Target, phosphomevalonate kinase (Gnathostomata): MWNTTMTSTQARIILLFSGKRKSGKDYVTDVIQKRLTAEMCCILRLSAPLKQQYAKDHSLDYEELLGSGQYKESYRADMICWGEMKRQQDSGFFCRLAIKHATQPIWIISDCRRMSDVQWFHEEFPDRCICVRVEASEQTRSQRGWRYATGIDDAESECGLDEGVKFDFIIRNDGADDVLEKQLEDLLSLIKSREEESNTLHNIKPEK

Starting minibinder: GMEELARIVEEFEKMADEHGGAANILLAELRKAIEANDLERLKFLVEVFAILAAGDDDYYGDSSNQ

Structure prediction before any mutation:
């Protein structure tokens, strides 16, 4: 049965979100999705299929893996290793699984961490991607519980998008609600403008 | 180099005290790779440790609280 590519080719706009820990990225993506409605927009996490697929491939209980007890802890190391091995062998493996059943015209990919994630989406969906970065100052992140650790915060999994990606939109989330709201409205306006351009190209060309 | 490996091992030993069993399993694998001089395996395990230390909630598919 051939199913993933057929469903995935229907997205008109793909928002590639990234942000370091404690930047508030999940809050931002939730607000945007709510305002666009669930009918028009879904949030897809590249990390979401890892646990589900790992449980399936190893005949494990997915609900037990959701907990914080010994069952989860005993598989945690193997699951992380398994996931990284899959990415090493096939950088698009989890990207394809994450979008497999998406039917909405707007996708938020909420957790891009590596250049290969961004590249995969740009190659598979040319001209449909908007790269969005959510930033917060180190002071703000520290107040939210972040601490720098040598060997960890400078690893590829944490810094892989710090350079080499041109972000189309940057949202600064440092606690000022009116500043954040203005940025969210600007991003929503960009999204709606892109959607209107798509509709106009099908029917009538806009005058520039 | 060997100085970088020693520093990395020290950081991972600190994480084992904080994160528990998963970090200890990976530390044992790291030490085996060092003894075998398996550079490819060492690079892999360093990235895995970074994911563990950064918070691996994103890799379980059950939460988006980050």
């Amino acid at each position: 049965m051939w199913n993933t590519t057929m469903t995935s080719t229907q997205a008109r706009i793909i928002l590639l979100f990234s942000g370091k820990r404690k930047s508030g990225k999940d809050y931002v993506t939730d607000v945007i999705q709510k305002r666009l409605t669930a009918e028009m927009c879904c949030i897809l996490r590249l990390s979401a299929p890892l646990k589900q697929q790992y449980a399936k491939d190893h005949s494990l209980d997915y609900e037990e893996l959701l907990g914080s007890g010994q069952y989860k802890e005993s598989y945690r190391a193997d699951m992380i290793c398994w996931g990284e091995m899959k990415r090493q062998q096939d950088s698009g493996f989890f990207c394809r699984l994450a979008i497999k059943h998406a039917t909405q015209p707007i996708w938020i990919i909420s957790d891009c961490r590596r250049m290969s994630d961004v590249q995969w989406f740009h190659e598979e969906f040319p001209d449909r991607c908007i790269c969005v970065r959510v930033e917060a100052s180190e002071q703000t992140r520290s107040q939210r519980g972040w601490r720098y650790a040598t060997g960890i915060d400078d690893a590829e999994s944490e810094c892989g998008l710090d350079e080499g990606v041109k972000f189309d939109f940057i949202i600064r989330n440092d606690g000022a609600d009116d500043v954040l709201e203005k940025q969210l409205e600007d991003l929503l306006s960009l999204i709606k403008s892109r959607e209107e351009e798509s509709n106009t190209l099908h029917n009538i060309k806009p005058e520039k | 180099g060997m100085e970088e490996l020693a520093r990395i091992v020290e950081e991972f030993e600190k994480m084992a005290d904080e994160h528990g069993g998963a970090a200890n399993i990976l530390l044992a694998e790291l030490r085996k790779a060092i003894e075998a001089n398996d550079l490819e395996r060492l690079k892999f395990l360093v990235e895995v440790f970074a994911i563990l230390a950064a918070g691996d909630d994103d890799y379980y598919g059950d939460s988006s609280n980050q």

All structures and effects on binding described here were computed rather than measured, and are at best plausible estimates.

## Candidate 1: V46Q

With V46Q, the predicted hold of the binder on the target loosened. Neither valine nor glutamine at this position in binder helix 3 made a steady target contact, so local contacts did not explain the result. Elsewhere, binder A22 lost its backbone hydrogen bond to target E73, and binder D56 stopped packing against target R76 and I80. Binder Y59 gained a hydrogen bond to target E84, and binder Y60 came to rest on I80. The starting design remained the parent sequence.

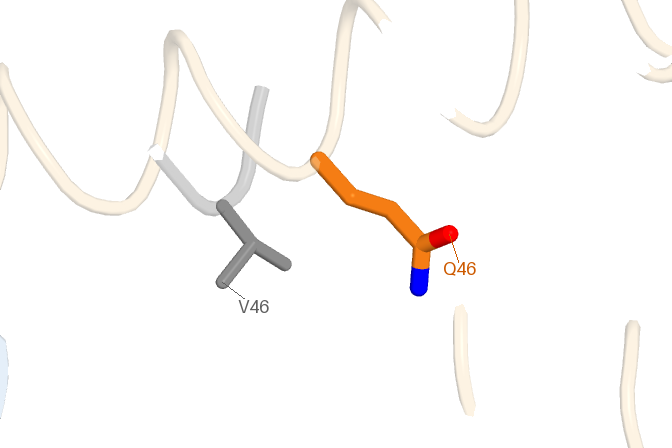
V46Q, with no target residue near enough to be drawn; in the close-ups, the old side chain is gray, the new one orange and target residues blue. Only one of the repeated predictions is pictured each time, with dashes for its possible hydrogen bonds; the text follows the consensus of the predictions, so the two can differ.

## Candidate 2: E11R

After E11R, the binder was predicted to hold the target more loosely than the parent sequence did. In binder helix 1, E11 had only grazed target T150, whereas the arginine packed against it and hydrogen-bonded to its backbone. However, the binder shifted, losing the bond from its A22 to target E73 and the packing of its L26 and V48 against target A77 and I80. Binder E47 gained a salt bridge to target R114 but also approached the like-charged target E84. The new loop contact apparently did not compensate for poorer seating on the target helix. The mutation was discarded.

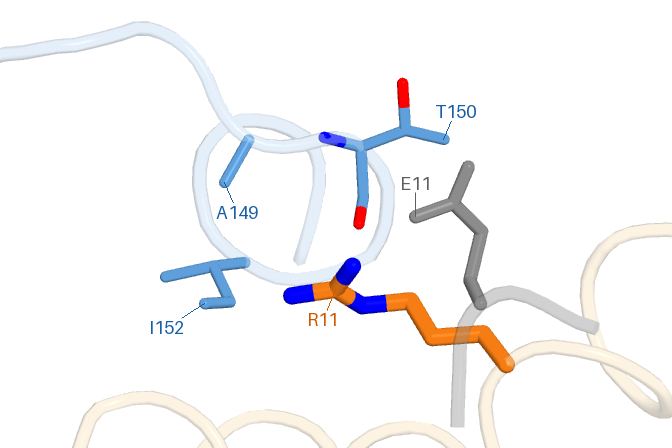
E11R beside target A149, T150 and I152.

## Candidate 3: E47W

The E47W variant was predicted to be severely detrimental to binding. E47, in binder helix 3, had packed against target E156 and hydrogen-bonded to the backbone of E156 and S157. With tryptophan, no reliable bound arrangement was obtained, so new contacts could not be assigned. The rigid indole ring was probably too bulky for a polar site that had accommodated a slender, flexible side chain. E47 was retained.

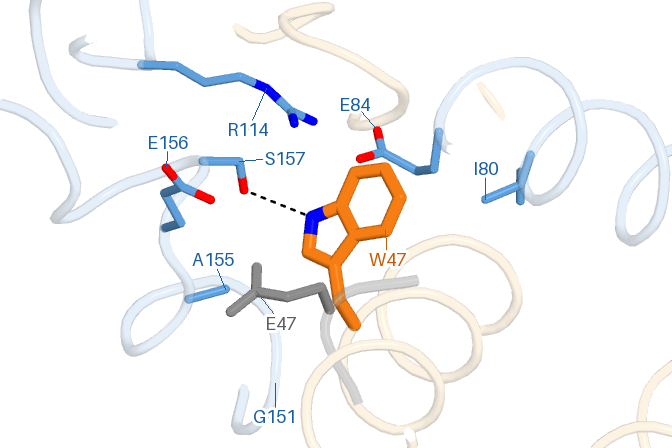
E47W among target residues including E84, R114, E156 and S157.

## Candidate 4: L45Y

With L45Y, the binder was predicted to grip the target better. L45, in binder helix 3, had made no consistent target contact, but the longer tyrosine reached target C81. Binder Y60 also gained packing against target I80, while binder D56 lost its packing against R76 and I80. The ring plausibly extended the nonpolar patch that binder F44 and V48 already formed around C81. This candidate became the parent sequence.

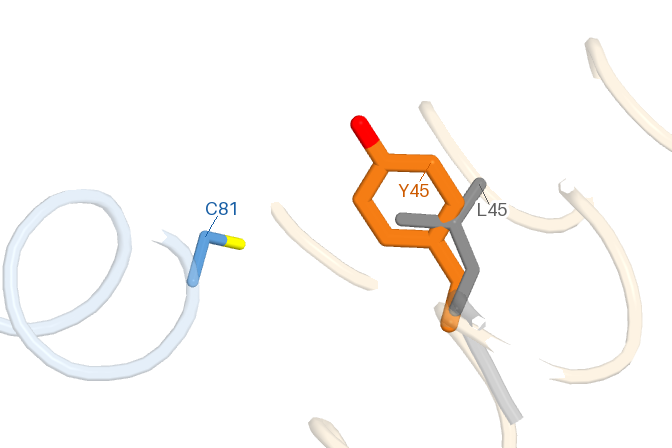
L45Y next to target C81.

## Candidate 5: L52W+Y60H

With L52W+Y60H, computed binding came out about equal to that of the parent sequence. In binder helix 3, W52 packed against target R76 and I80, as the leucine had. In the binder's C-terminal loop, Y60 had lain against target L50, K51, M79 and I80, whereas histidine found no stable partner. The binder moved, bringing its N65 against target Y27 and its E4 near the like-charged target D154. The larger residue at 52 may have offset the lost tyrosine contacts, but the two effects could not be separated. Neither mutation was kept.

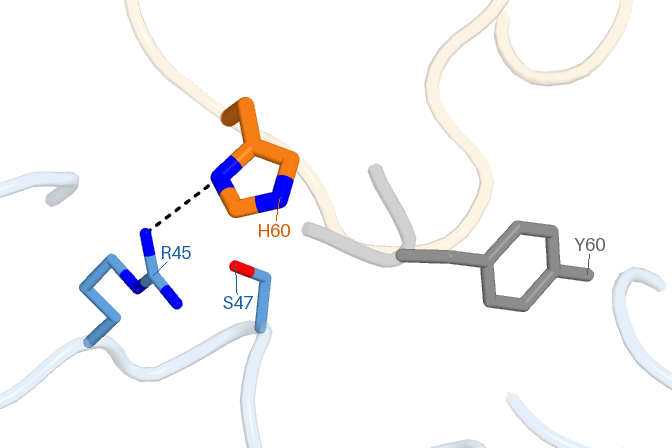
Y60H near target R45 and S47, with the old binder superimposed on the new pose.

## Candidate 6: G21L

With G21L, the modelled hold on the target was essentially unchanged. G21, in binder helix 2, had made only marginal contact with target E73. Leucine packed against E73 and S74, while binder E11 lost its packing against target T150. There was evidently room for a side chain, but a purely nonpolar one may have had little to gain against these polar residues. The parent sequence was retained.

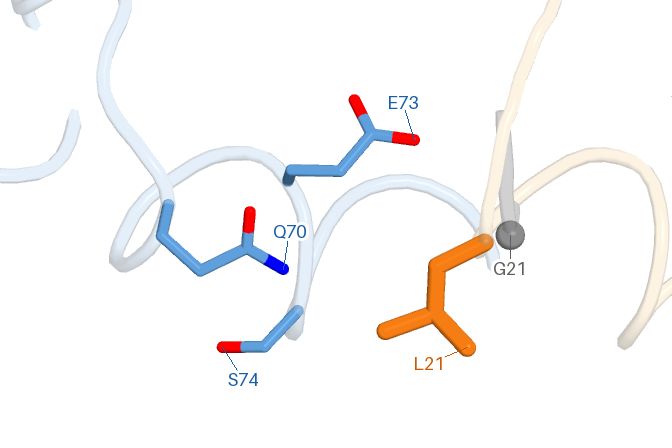
G21L beside target Q70, E73 and S74.

## Candidate 7: G61N

After G61N, the binder was predicted to hold on about as tightly as the parent sequence did. The backbone of G61, in the binder loop, had hydrogen-bonded to target S47. Asparagine made no lasting contact, the binder changed position, and its Y60 left target I80. That these losses carried no clear cost suggested that this end of the loop could settle in several comparable ways. The mutation was not carried forward.

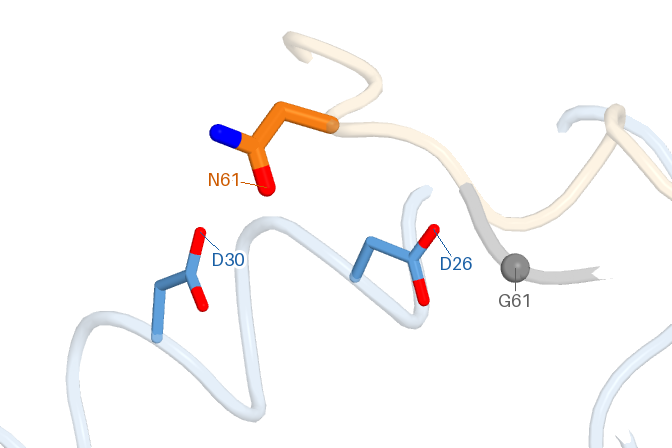
G61N with target D26 and D30, with the old binder superimposed on the new pose.

## Candidate 8: E47Q

The E47Q variant was predicted to be inconsequential for binding. Binder E47 had packed against target E156 and S157 and hydrogen-bonded to S157, including its backbone. Glutamine merely brushed target E84 and E156. Neither the charge nor these bonds therefore appeared essential, perhaps because a neutral amide also avoided repulsion from the nearby target acids. Together with E47W, this suggested that size mattered more than charge here. E47 stayed in place.

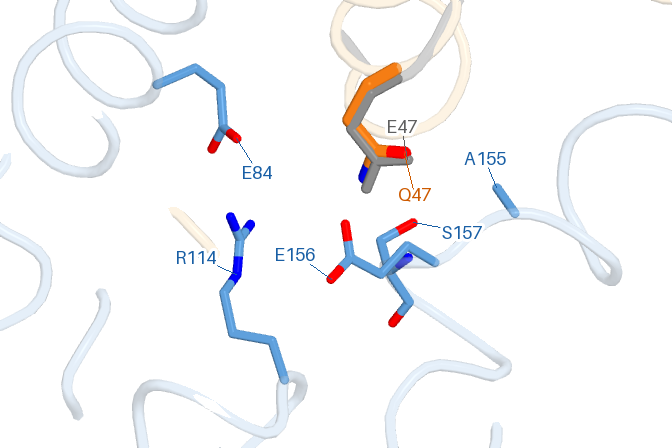
E47Q among target E84, R114, A155, E156 and S157.

## Candidate 9: Y59N

With Y59N, the binder's predicted grip on the target improved. Y59, in the binder loop, had packed against target L50, R87 and R113. The asparagine gave up those contacts and formed a hydrogen bond to target S47 through its own backbone. Nearby, binder D57 gained packing against target R76 and I80 and a salt bridge to R76. Removing the ring probably let the loop rearrange and bring this aspartate to the arginine, so the benefit may have been largely indirect. The parent sequence now carried L45Y+Y59N.

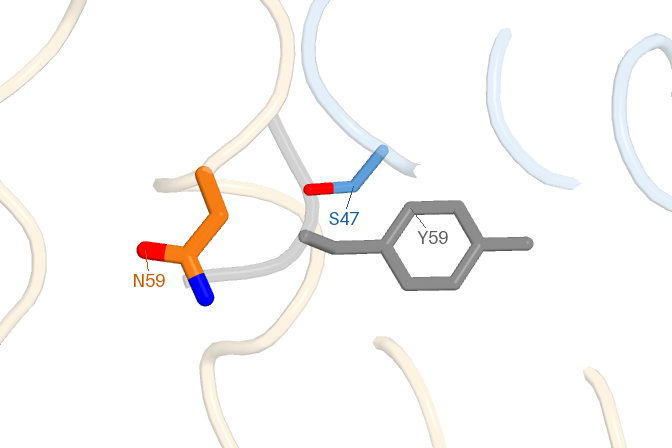
Y59N near target S47, with the old binder superimposed on the new pose.

## Candidate 10: D57S

With D57S, predicted binding came out far weaker than for the parent sequence. Binder D57 had formed a salt bridge with target R76 and packed against R76 and I80, none of which the short, uncharged serine maintained. The binder shifted, and the salt bridges from its D56 to target R113 and its D58 to target K72 also disappeared. Binder I51 left target E84, although binder E11 gained packing against target A149. D57 thus appeared to anchor the whole acidic stretch of the loop against the target's basic residues. The mutation was rejected.

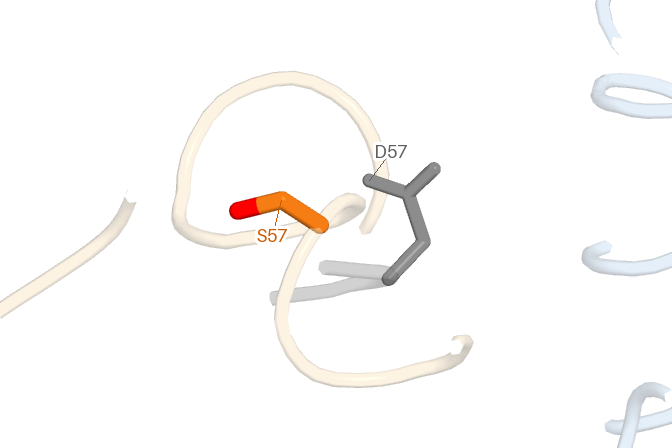
D57S, with the old binder superimposed on the new pose and no target residue near enough to be drawn.

## Candidate 11: I51Y

With I51Y, the predicted hold on the target loosened sharply. I51, in binder helix 3, had packed against target I80 and E84. The tyrosine variant could not be placed on the target with confidence. The likeliest reason was steric: isoleucine fitted closely against the target helix, and a long aromatic side chain may have kept the two surfaces from meeting. I51 was retained.

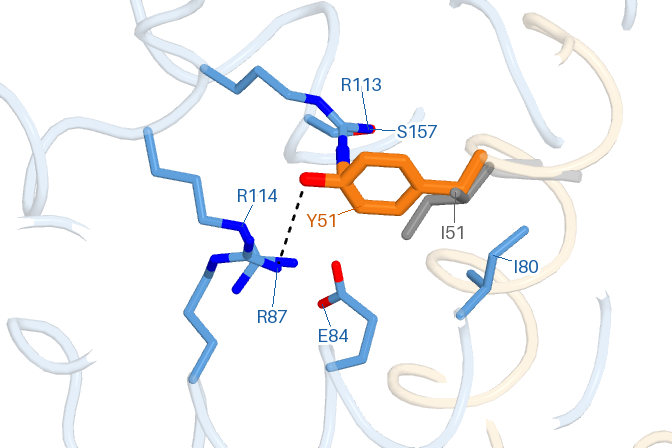
I51Y among target residues including I80, E84, R87 and R113.

## Candidate 12: G21E+D62E

After G21E+D62E, the binder was predicted to hold the target more tightly than the parent sequence did. In this parent, G21 of binder helix 2 had no steady contact. E21 hydrogen-bonded to target Q70, packed against target E73 and bonded to E73 through its own backbone. Binder loop position 62 remained peripheral, grazing target R45 and Y62 as aspartate, and R45 and A48 as glutamate.

Binder H19 and Y60 also gained backbone hydrogen bonds to target R76 and K51, respectively. Against this, binder E47 lost its packing on target S157, and binder D56 approached the like-charged target E158. The bond to Q70, which a leucine side chain could not make, offered a plausible explanation for the gain, but neither mutation was tested alone. Both entered the parent sequence.

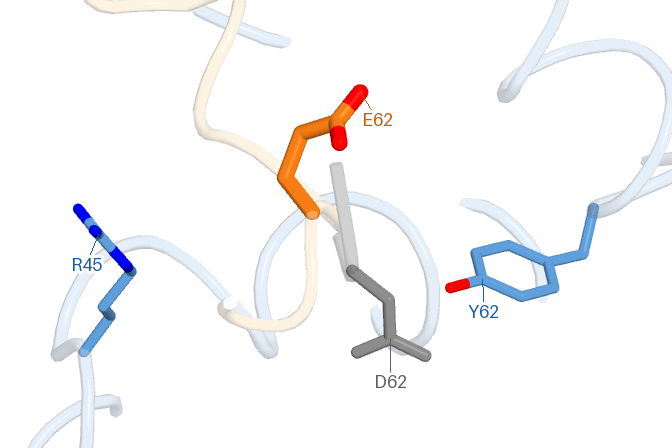
D62E near target R45 and Y62.

## Candidate 13: F12H+D57S

The F12H+D57S variant was predicted to be detrimental to binding. In binder helix 1, F12 had packed against target G151, and histidine instead hydrogen-bonded to the G151 backbone. S57 again lost the aspartate's packing and its salt bridge to target R76. The binder moved: its I8 left G151, its I51 reached target S157, and its D56 lost the bridge to target R113 while escaping the repulsion from E158. The earlier result made D57S the likely cause. The penalty was smaller this time, but the parent also differed, so F12H could not be credited with softening it. Both mutations were discarded.

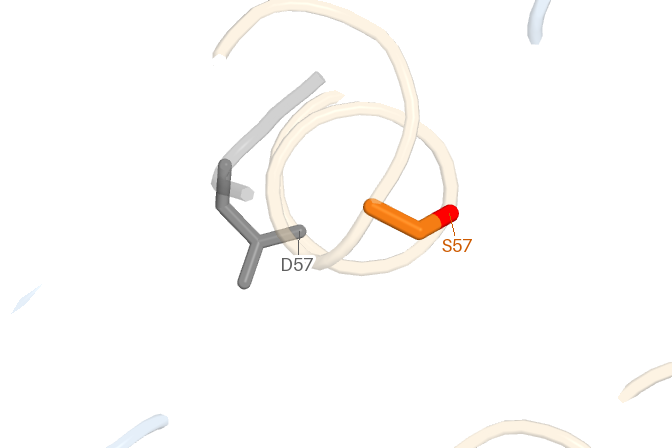
D57S in the F12H+D57S candidate, with the old binder superimposed on the new pose and no target residue near enough to be drawn.

## Candidate 14: A22F

With A22F, the binder was predicted to grip the target far worse. A22, in binder helix 2, had packed against target R76 and A77, with its backbone hydrogen-bonded to target E73. Phenylalanine yielded no dependable model of the complex. A methyl group and a backbone bond implied a very close approach to the target helix, which probably left no space for a phenyl ring. The parent sequence was unchanged.

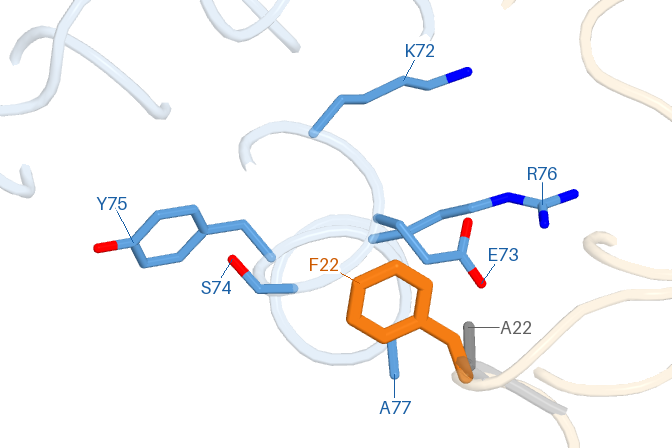
A22F beside target residues K72 through A77, with the variant superimposed on the earlier design's pose.

## Candidate 15: L26Y+Y60Q

With L26Y+Y60Q, computed binding came out much weaker than for the parent sequence. In binder helix 2, Y26 kept the leucine's contact with target A77, added packing against target D78 and C81, and hydrogen-bonded to D78. In the binder loop, Y60 had packed against target S47, L50, K51, M79 and I80, with a backbone bond to K51, whereas glutamine only skimmed target D26.

The binder shifted, losing the hydrogen bonds from its H19 to target R76 and from its E21 to target Q70 and E73. New contacts from binder E47, G55 and D58 to target S157, R76 and K51, respectively, did not compensate. Loss of the Y60 ring may have contributed, but it had been tolerated in L52W+Y60H on an earlier parent, and Y26 could itself have displaced helix 2. Neither mutation was kept.

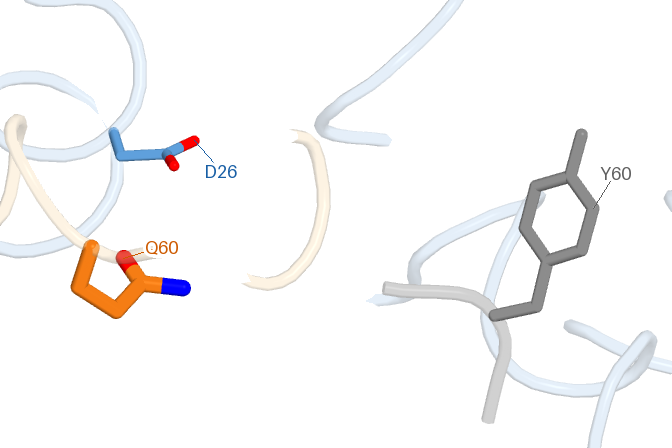
Y60Q near target D26, with the old binder superimposed on the new pose.

## Final design and target preferences

The best design was candidate 12, carrying G21E+L45Y+Y59N+D62E. It was predicted to bind far better than the starting design, and its interface was modelled with confidence.

Final sequence: GMEELARIVEEFEKMADEHGEAANILLAELRKAIEANDLERLKFYVEVFAILAAGDDDNYGESSNQ

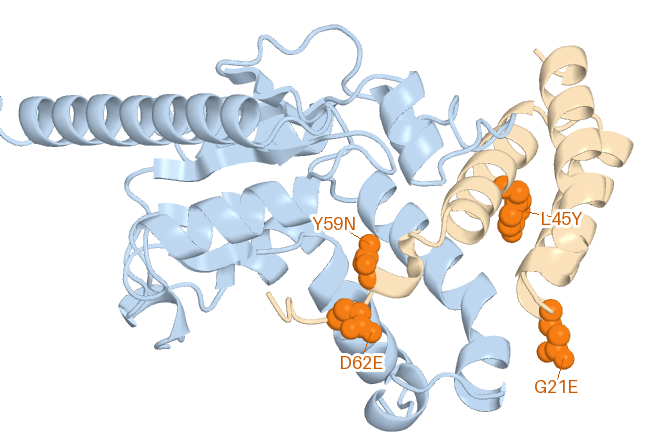
The final complex, with the target in pale blue, the binder in pale orange and the side chains that differ from the start as orange spheres.

The predictions favored close, largely nonpolar packing along the target helical face from R76 to Q88. Binder A22, I25 and L26 covered target A77, while binder F44, Y45, V48, I51 and L52 surrounded target I80, C81 and E84. A small side chain suited position 22, a branched aliphatic one position 51, and tyrosine position 45. Binder I8, E11, F12, M15 and A53 provided further packing against the target loop from T150 to I152.

Around this core, the predictions favored acidic residues at binder positions 56 to 58, facing target R113, R76 and K72, with the clearest evidence for D57. Asparagine was preferred to tyrosine at 59, and Y60 lay against target L50, K51, M79 and I80. Position 47 accepted glutamate or glutamine. Glutamate at 21 reached target Q70, although its benefit was seen only together with D62E.

The changes most clearly disfavored were large aromatic residues at binder positions 22, 47 and 51, and replacement of D57 by serine. V46Q and E11R were also unfavorable, and the latter suggested avoiding a new local contact when it comes at the expense of packing against the target helix.